Q: The target chain ends in a tyrosine, right at the binding site. What is this protein, and what binder faces it?

A: It is a Tox-ART-HYD1 domain-containing protein from Littorina saxatilis, possibly just one domain, paired with a 92-residue minibinder. All structures and changes in binding here are computed, and none is confirmed by measurement.

Q: These are the sequences.

Target: MACVEFYHYTDTFGKDAIVDSGYILEKPAGDRHAHYGPGTYGTSLAPSEGLRRIAINNWKSHWMSNINNGKMDWAIVVDIPFRFVMEYGADEGRDILVYDGRLYLDNYSYDVVRGPTY

Starting binder: MSKKEKEEKREKELAESEVIRFFWFRMFSLSGLFAEHGKEKEFDEVFEVHLKEHEKMMEEGFAGGDPEKTKKKVIKKLQKKYEKAKEKVKKN

A model of the two together, with the target as the first chain:
Amino acid sequence: MACVEFYHYTDTFGKDAIVDSGYILEKPAGDRHAHYGPGTYGTSLAPSEGLRRIAINNWKSHWMSNINNGKMDWAIVVDIPFRFVMEYGADEGRDILVYDGRLYLDNYSYDVVRGPTY
Amino acid sequence: MSKKEKEEKREKELAESEVIRFFWFRMFSLSGLFAEHGKEKEFDEVFEVHLKEHEKMMEEGFAGGDPEKTKKKVIKKLQKKYEKAKEKVKKN
């Protein structure tokens, strides 16, 4: 069964909330930040890709402010079968993954890792 | 893990994150300054030295004690090293 490593970058409070609740909350239809539709947003870019590249990928022109606000401090990495994840943004140079619905961690292998340090 | 232990872990993790981000922004700024002086390749050596010192400060500083005090102490040390590197590149 082919899987993707799905990375969700977040701050310390977000990481704690996700671990405590057991899920990553989806963006609903019509959310202004759900550019590719409803679902749980992530990327295939691992921390080894570097702080600048991942931040630009995730927030474009707002990348520095999101680093400063701690949004790159942690990543939740989840092994998800490809059939549950849609890929978007390649035509814009982006690596965006959207999981269909709310991402319940108990359904998958996952880990909590520090975000990139440089 | 008790509620108190979770709070203490979070406080430590927040302080660690602030130091990590402070280090990164200083290295990003210093990289730009080296590039302005045509010294992009020299920056790699400077970065490696600063990175090793940063990792040691993090490991030793956050091993125990008050995370807020450690954060302030480490940031102060990192700022001093940054200022010295900045002055050195400007003199050439």

Where do they meet?

A: The binder's first helix runs from the target's charged K15, D16, D20, D73 and R114 to its hydrophobic L51, W63, I67 and terminal Y118. The second helix also reaches that tyrosine. Each trial edits the parent sequence, the best binder so far, and is compared with it.

Q: How does W24N/S31A alter recognition of the target?

A: Predicted recognition improves, and this becomes the parent sequence. W24 lies against the target's L51, W63, I67 and Y118. The smaller N24 keeps L51 and hydrogen-bonds to the target's T117 backbone, while A31 grazes Y118. The binder's F23 and M27 gain contacts, so removing bulk may let the helix settle closer, though neither edit is tested alone.

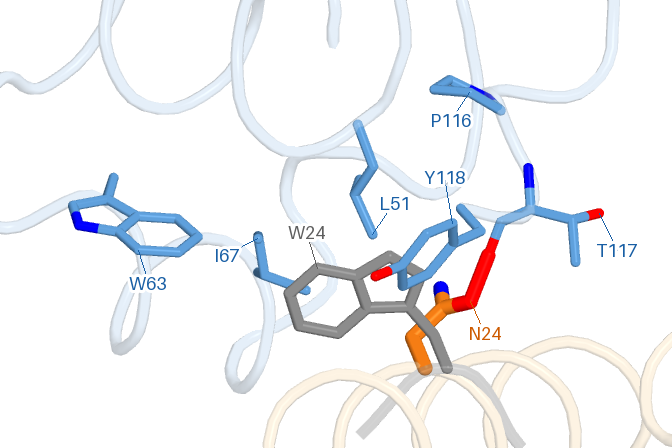
W24N beside the target's L51, W63, I67, T117 and Y118, with the old side chain gray, the new one orange and target residues blue. In every panel, a dashed line is a polar contact in that particular model; the text follows the consensus of the predictions, so the two can differ.

Q: Should R10N/E13D/S17N bind worse than the parent sequence?

A: Yes, far worse in the prediction, with no reliable placement. In the parent, R10 pairs with the target's D16, E13 with its K15, and S17 hydrogen-bonds to its D73 and R114. Losing a charge, shortening an acid and enlarging a serine could each disrupt this network.

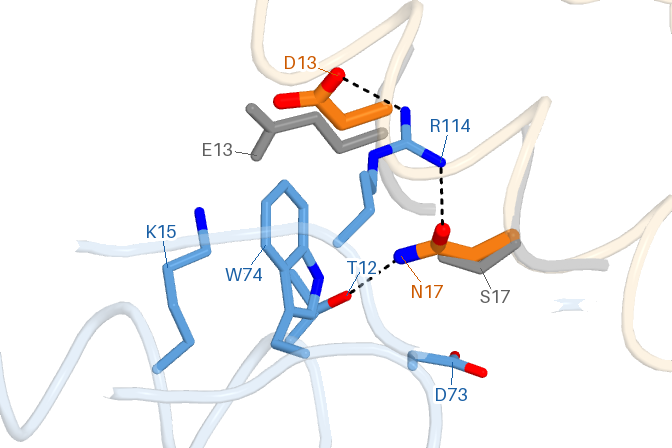
S17N and E13D near the target's K15, D73, W74 and R114.

Q: Is binding lower or higher after E13W/E16W?

A: Much lower, as modelled, and the pose is uncertain. These glutamates form salt bridges to the target's K15 and R114. Bulky, neutral tryptophans cannot replace that charge pairing.

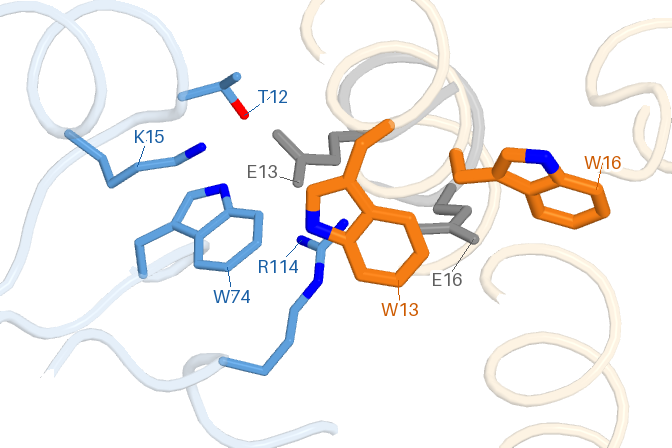
E13W and E16W overlaid on the parent pose, near the target's K15, W74 and R114.

Q: Is M27I/F28I/F43L predicted to be an improvement?

A: No, a step backward. I27 still meets the target's Y118. I28 keeps the target's W63 and Y118 but loses L51, and L43 gives up a faint Y118 contact. The smaller replacements for phenylalanine probably cover this patch less fully.

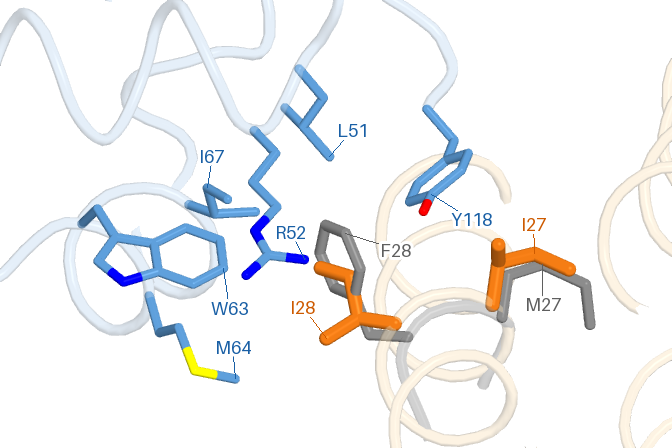
F28I and M27I by the target's L51, W63 and Y118.

Q: What does L14A/I20V/F47E do to recognition?

A: Predicted recognition worsens sharply, leaving no dependable pose. L14 rests on the target's T12 and F13, I20 brushes its R114 and T117, and F47, in the second helix, meets its Y118. Trimming two side chains and charging the third plausibly costs hydrophobic contact.

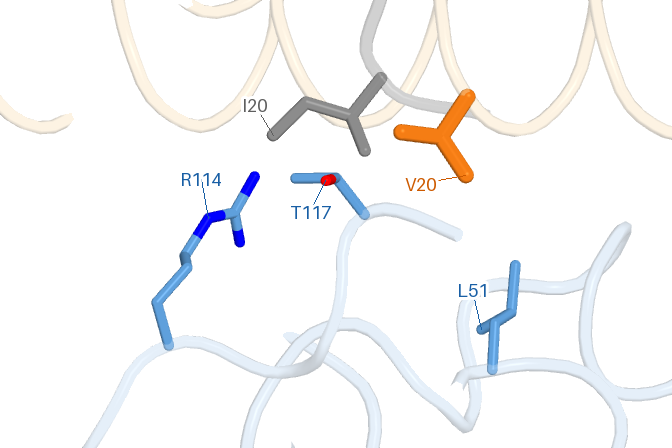
I20V near the target's R114 and T117.

Q: Would M27F/F28R bind worse than the parent sequence?

A: Yes, it is expected to be far worse. F27 loses methionine's contact with the target's Y118, while R28 keeps Y118 but leaves L51 and W63. A charged side chain seems ill suited to this greasy surface.

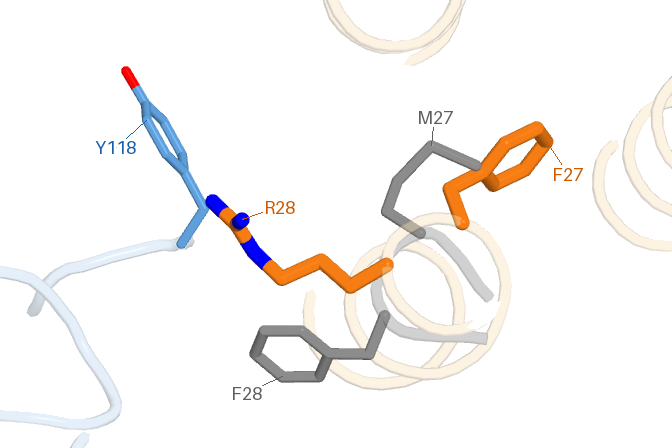
F28R and M27F near the target's Y118, with the old binder overlaid on the new pose.

Q: Does binding fall or rise with R10K/N24F/F28G?

A: Computed binding falls steeply, and the binder has no trustworthy position. K10 retains the charge that faces the target's D16, but F24 cannot make asparagine's side-chain hydrogen bond, and G28 removes the ring lying on the target's L51, W63 and Y118. Glycine may also loosen the helix.

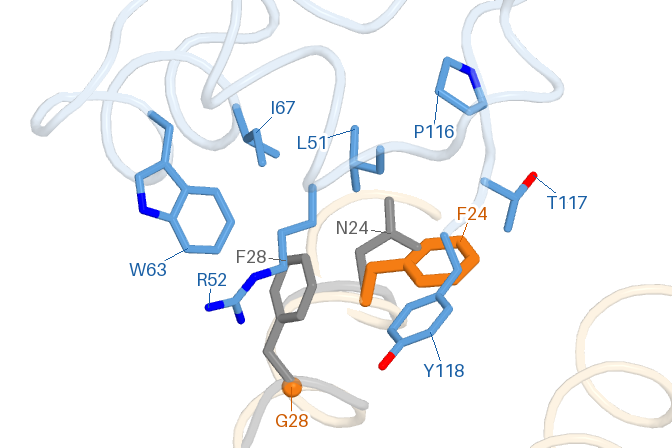
N24F and F28G overlaid on the parent pose, by the target's L51, W63, T117 and Y118.

Q: Does E16Q/R21Q improve on the parent sequence?

A: No, it is a large predicted setback, without a convincing pose. E16 pairs with the target's R114, and R21 with its D73 while also touching N68 and G70. Glutamine is polar but neutral, which suggests that charge matters at one or both positions.

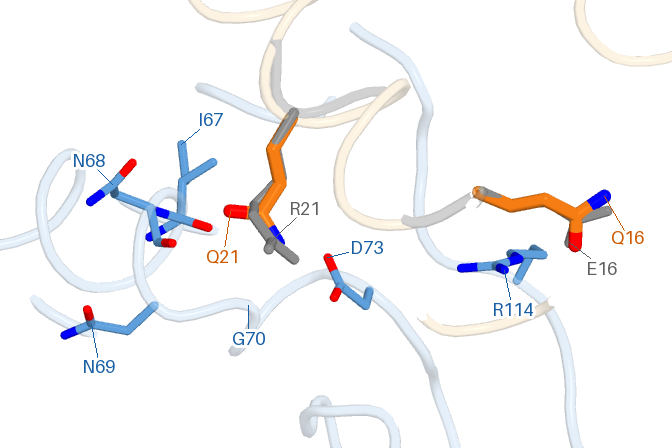
R21Q and E16Q overlaid on the parent pose, near the target's N68, G70, D73 and R114.

Q: How does recognition change with E7K/L14Y/G32E?

A: It improves in the prediction, making this the parent sequence. Like leucine, Y14 touches the target's T12, but it trades packing on F13 for a hydrogen bond to that residue's backbone. The binder's R10 adds a salt bridge to the target's D20, and S17 switches from the target's D73 to T12. K7 and E32 make no lasting contact, yet could contribute through overall charge or helix stability.

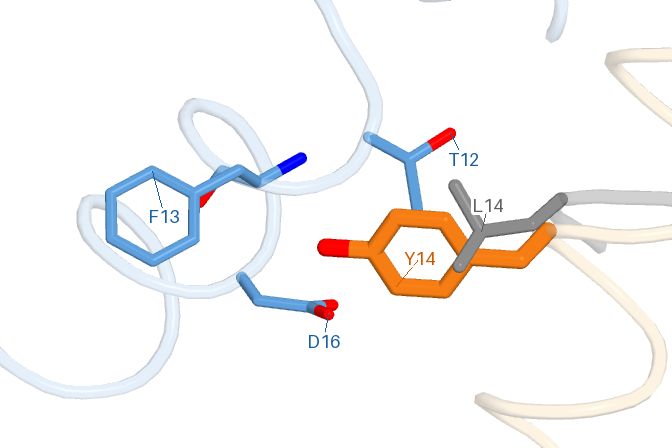
L14Y beside the target's T12, F13 and D16.

Q: Should Y14I/F23L/H54T bind worse than this parent sequence?

A: Yes, far worse by prediction. I14 touches the target's T12 and F13 but cannot make tyrosine's hydrogen bond, and the new links to the target's D20 and T12 from R10 and S17 disappear. L23 and T54 also lose touch with the target's T117, so the cost may be shared.

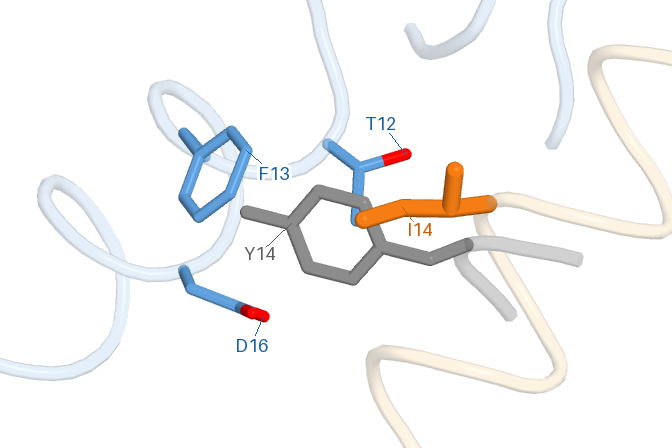
Y14I beside the target's T12, F13 and D16.

Q: Is binding lower or higher after F28G/K71A?

A: Modelled binding is much lower. In this parent, F28 nestles among the target's L51, R52, W63, M64, I67 and Y118, whereas glycine only grazes M64 and Y118. Position 71, in the binder's third helix, has no stable contact either way, so the missing ring is the likelier cause.

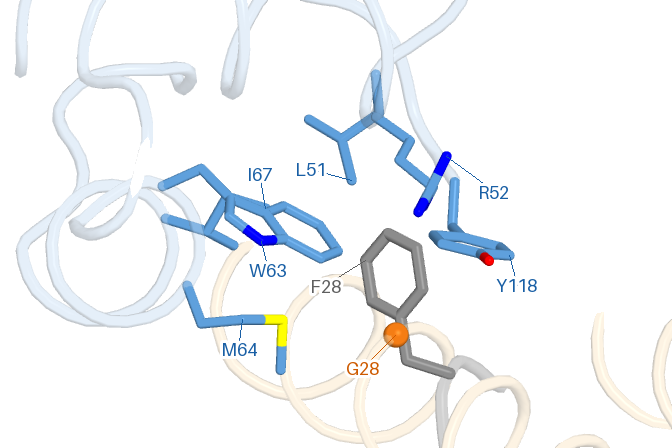
F28G among the target's L51, R52, W63, M64, I67 and Y118.

Q: Is E13K/F47Y a predicted improvement?

A: No, a long step backward, with the placement unresolved. E13 sits near the target's like-charged D16, but pairs with its K15, and lysine would presumably turn that attraction into repulsion. Y47 also adds a hydroxyl to a ring that meets the target's Y118.

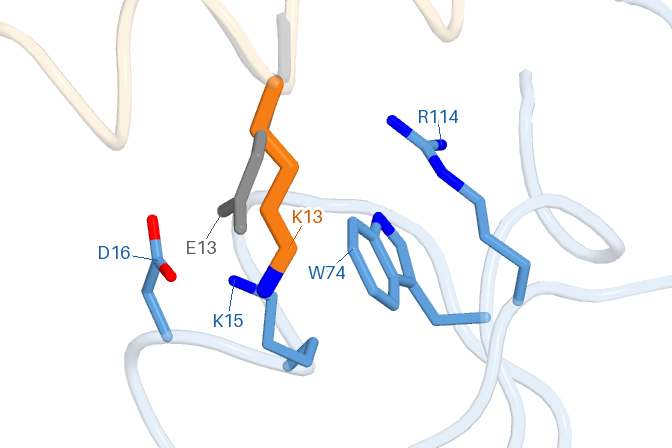
E13K overlaid on the parent pose, near the target's K15, D16, W74 and R114.

Q: How does Y14H/N24I/F43V affect recognition?

A: Predicted recognition worsens greatly. H14 loses the bond to the target's F13 backbone but gains one to D16, and I24 touches the target's L51 and T117. Meanwhile V43 and the binder's M27 lose the target's Y118, and F23 loses T117. Those losses may outweigh the gains, but the contacts do not settle it.

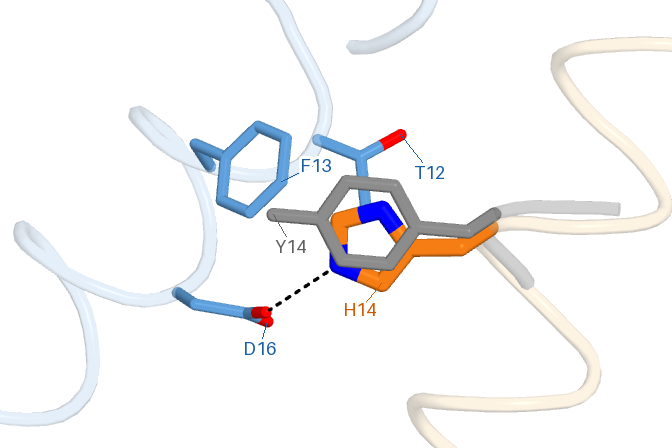
Y14H beside the target's T12, F13 and D16.

Q: Would R10E/F28Y/A31L bind worse than the parent sequence?

A: Yes, the expected binding is far worse, and no clear pose emerges. E10 puts an acid where arginine pairs with the target's D16 and D20. Y28 brings a hydroxyl to the hydrophobic patch, and L31 may crowd the target's Y118.

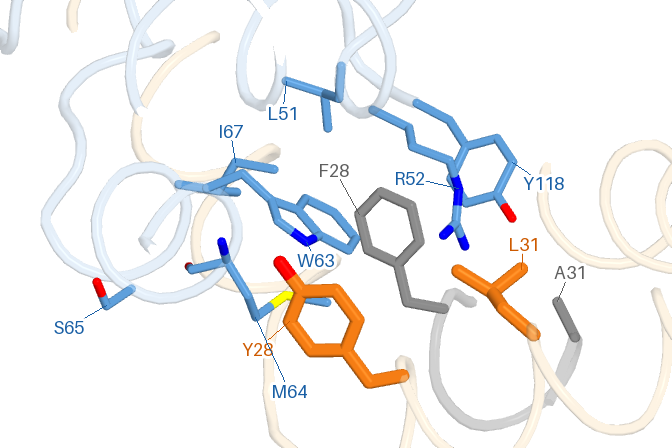
F28Y and A31L overlaid on the parent pose, by the target's L51, W63, M64 and Y118.

Q: Does S17A/F28L/G64S lower or raise binding?

A: It lowers computed binding greatly, leaving the pose in doubt. A17 lacks the hydroxyl that bonds to the target's T12 and R114, and L28 is hydrophobic but lacks the broad, flat ring. The binder's G64 is in a loop without steady contact, so any effect there is probably indirect.

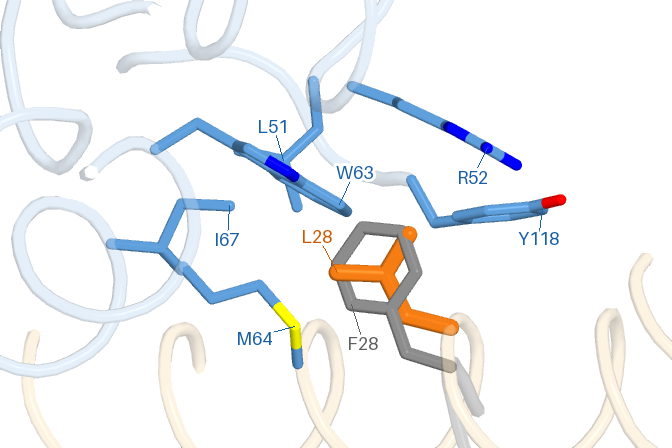
F28L among the target's L51, W63, I67 and Y118.

Q: Is R10W/F28Y/F47M predicted to improve on the parent sequence?

A: No, it falls far behind and has no credible placement. W10 cannot form salt bridges with the target's D16 and D20, and M47 replaces a ring against its Y118. Tyrosine at 28 again accompanies other edits, so its own cost is unknown.

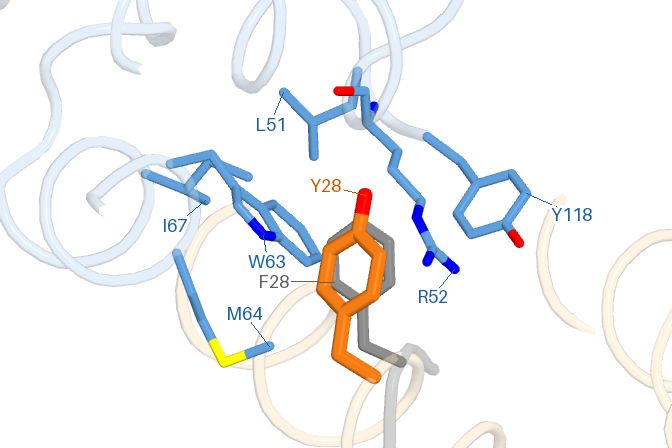
F28Y among the target's L51, W63, I67 and Y118.

Q: What happens to recognition with R10N/F28R?

A: It is predicted to worsen severely, with no firm pose. N10 removes the charge facing the target's D16 and D20, while R28 brings one to the hydrophobic patch, near the target's R52. Both changes plausibly hurt.

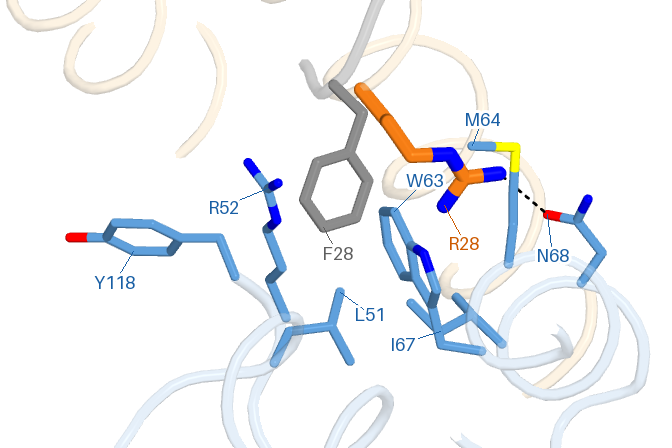
F28R among the target's L51, R52, W63 and Y118.

Q: Which design is best overall?

A: The one carrying E7K/L14Y/W24N/S31A/G32E. It is predicted to bind far better than the start, with a confidently modelled interface.

Final binder: MSKKEKKEKREKEYAESEVIRFFNFRMFSLAELFAEHGKEKEFDEVFEVHLKEHEKMMEEGFAGGDPEKTKKKVIKKLQKKYEKAKEKVKKN

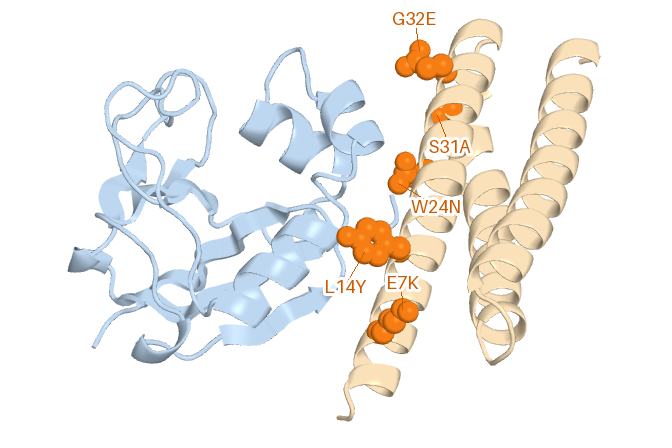
The final complex, with the target pale blue, the binder pale orange and side chains differing from the start as orange spheres.

Q: What does this target want from a binder?

A: The predictions favor matched charges along the first helix: K6 and R10 for the target's D20 and D16, E13 for its K15, E16 for its R114, and R21 for its D73. Between them, the binder's Y14 and small S17 supply hydrogen bonds.

Farther along, they favor phenylalanine at 28 in the patch around the target's W63, with M27, F43 and F47 against its Y118, and I20 and F23 against its T117. Compact N24 and A31 accompany this packing, although asparagine's hydrogen bond is absent from the final model.

The predictions argue against neutralizing or reversing the paired charges, replacing F28, or stripping contacts from the target's tail. Every trial combines edits, so these patterns are firmer than the verdict on any single substitution.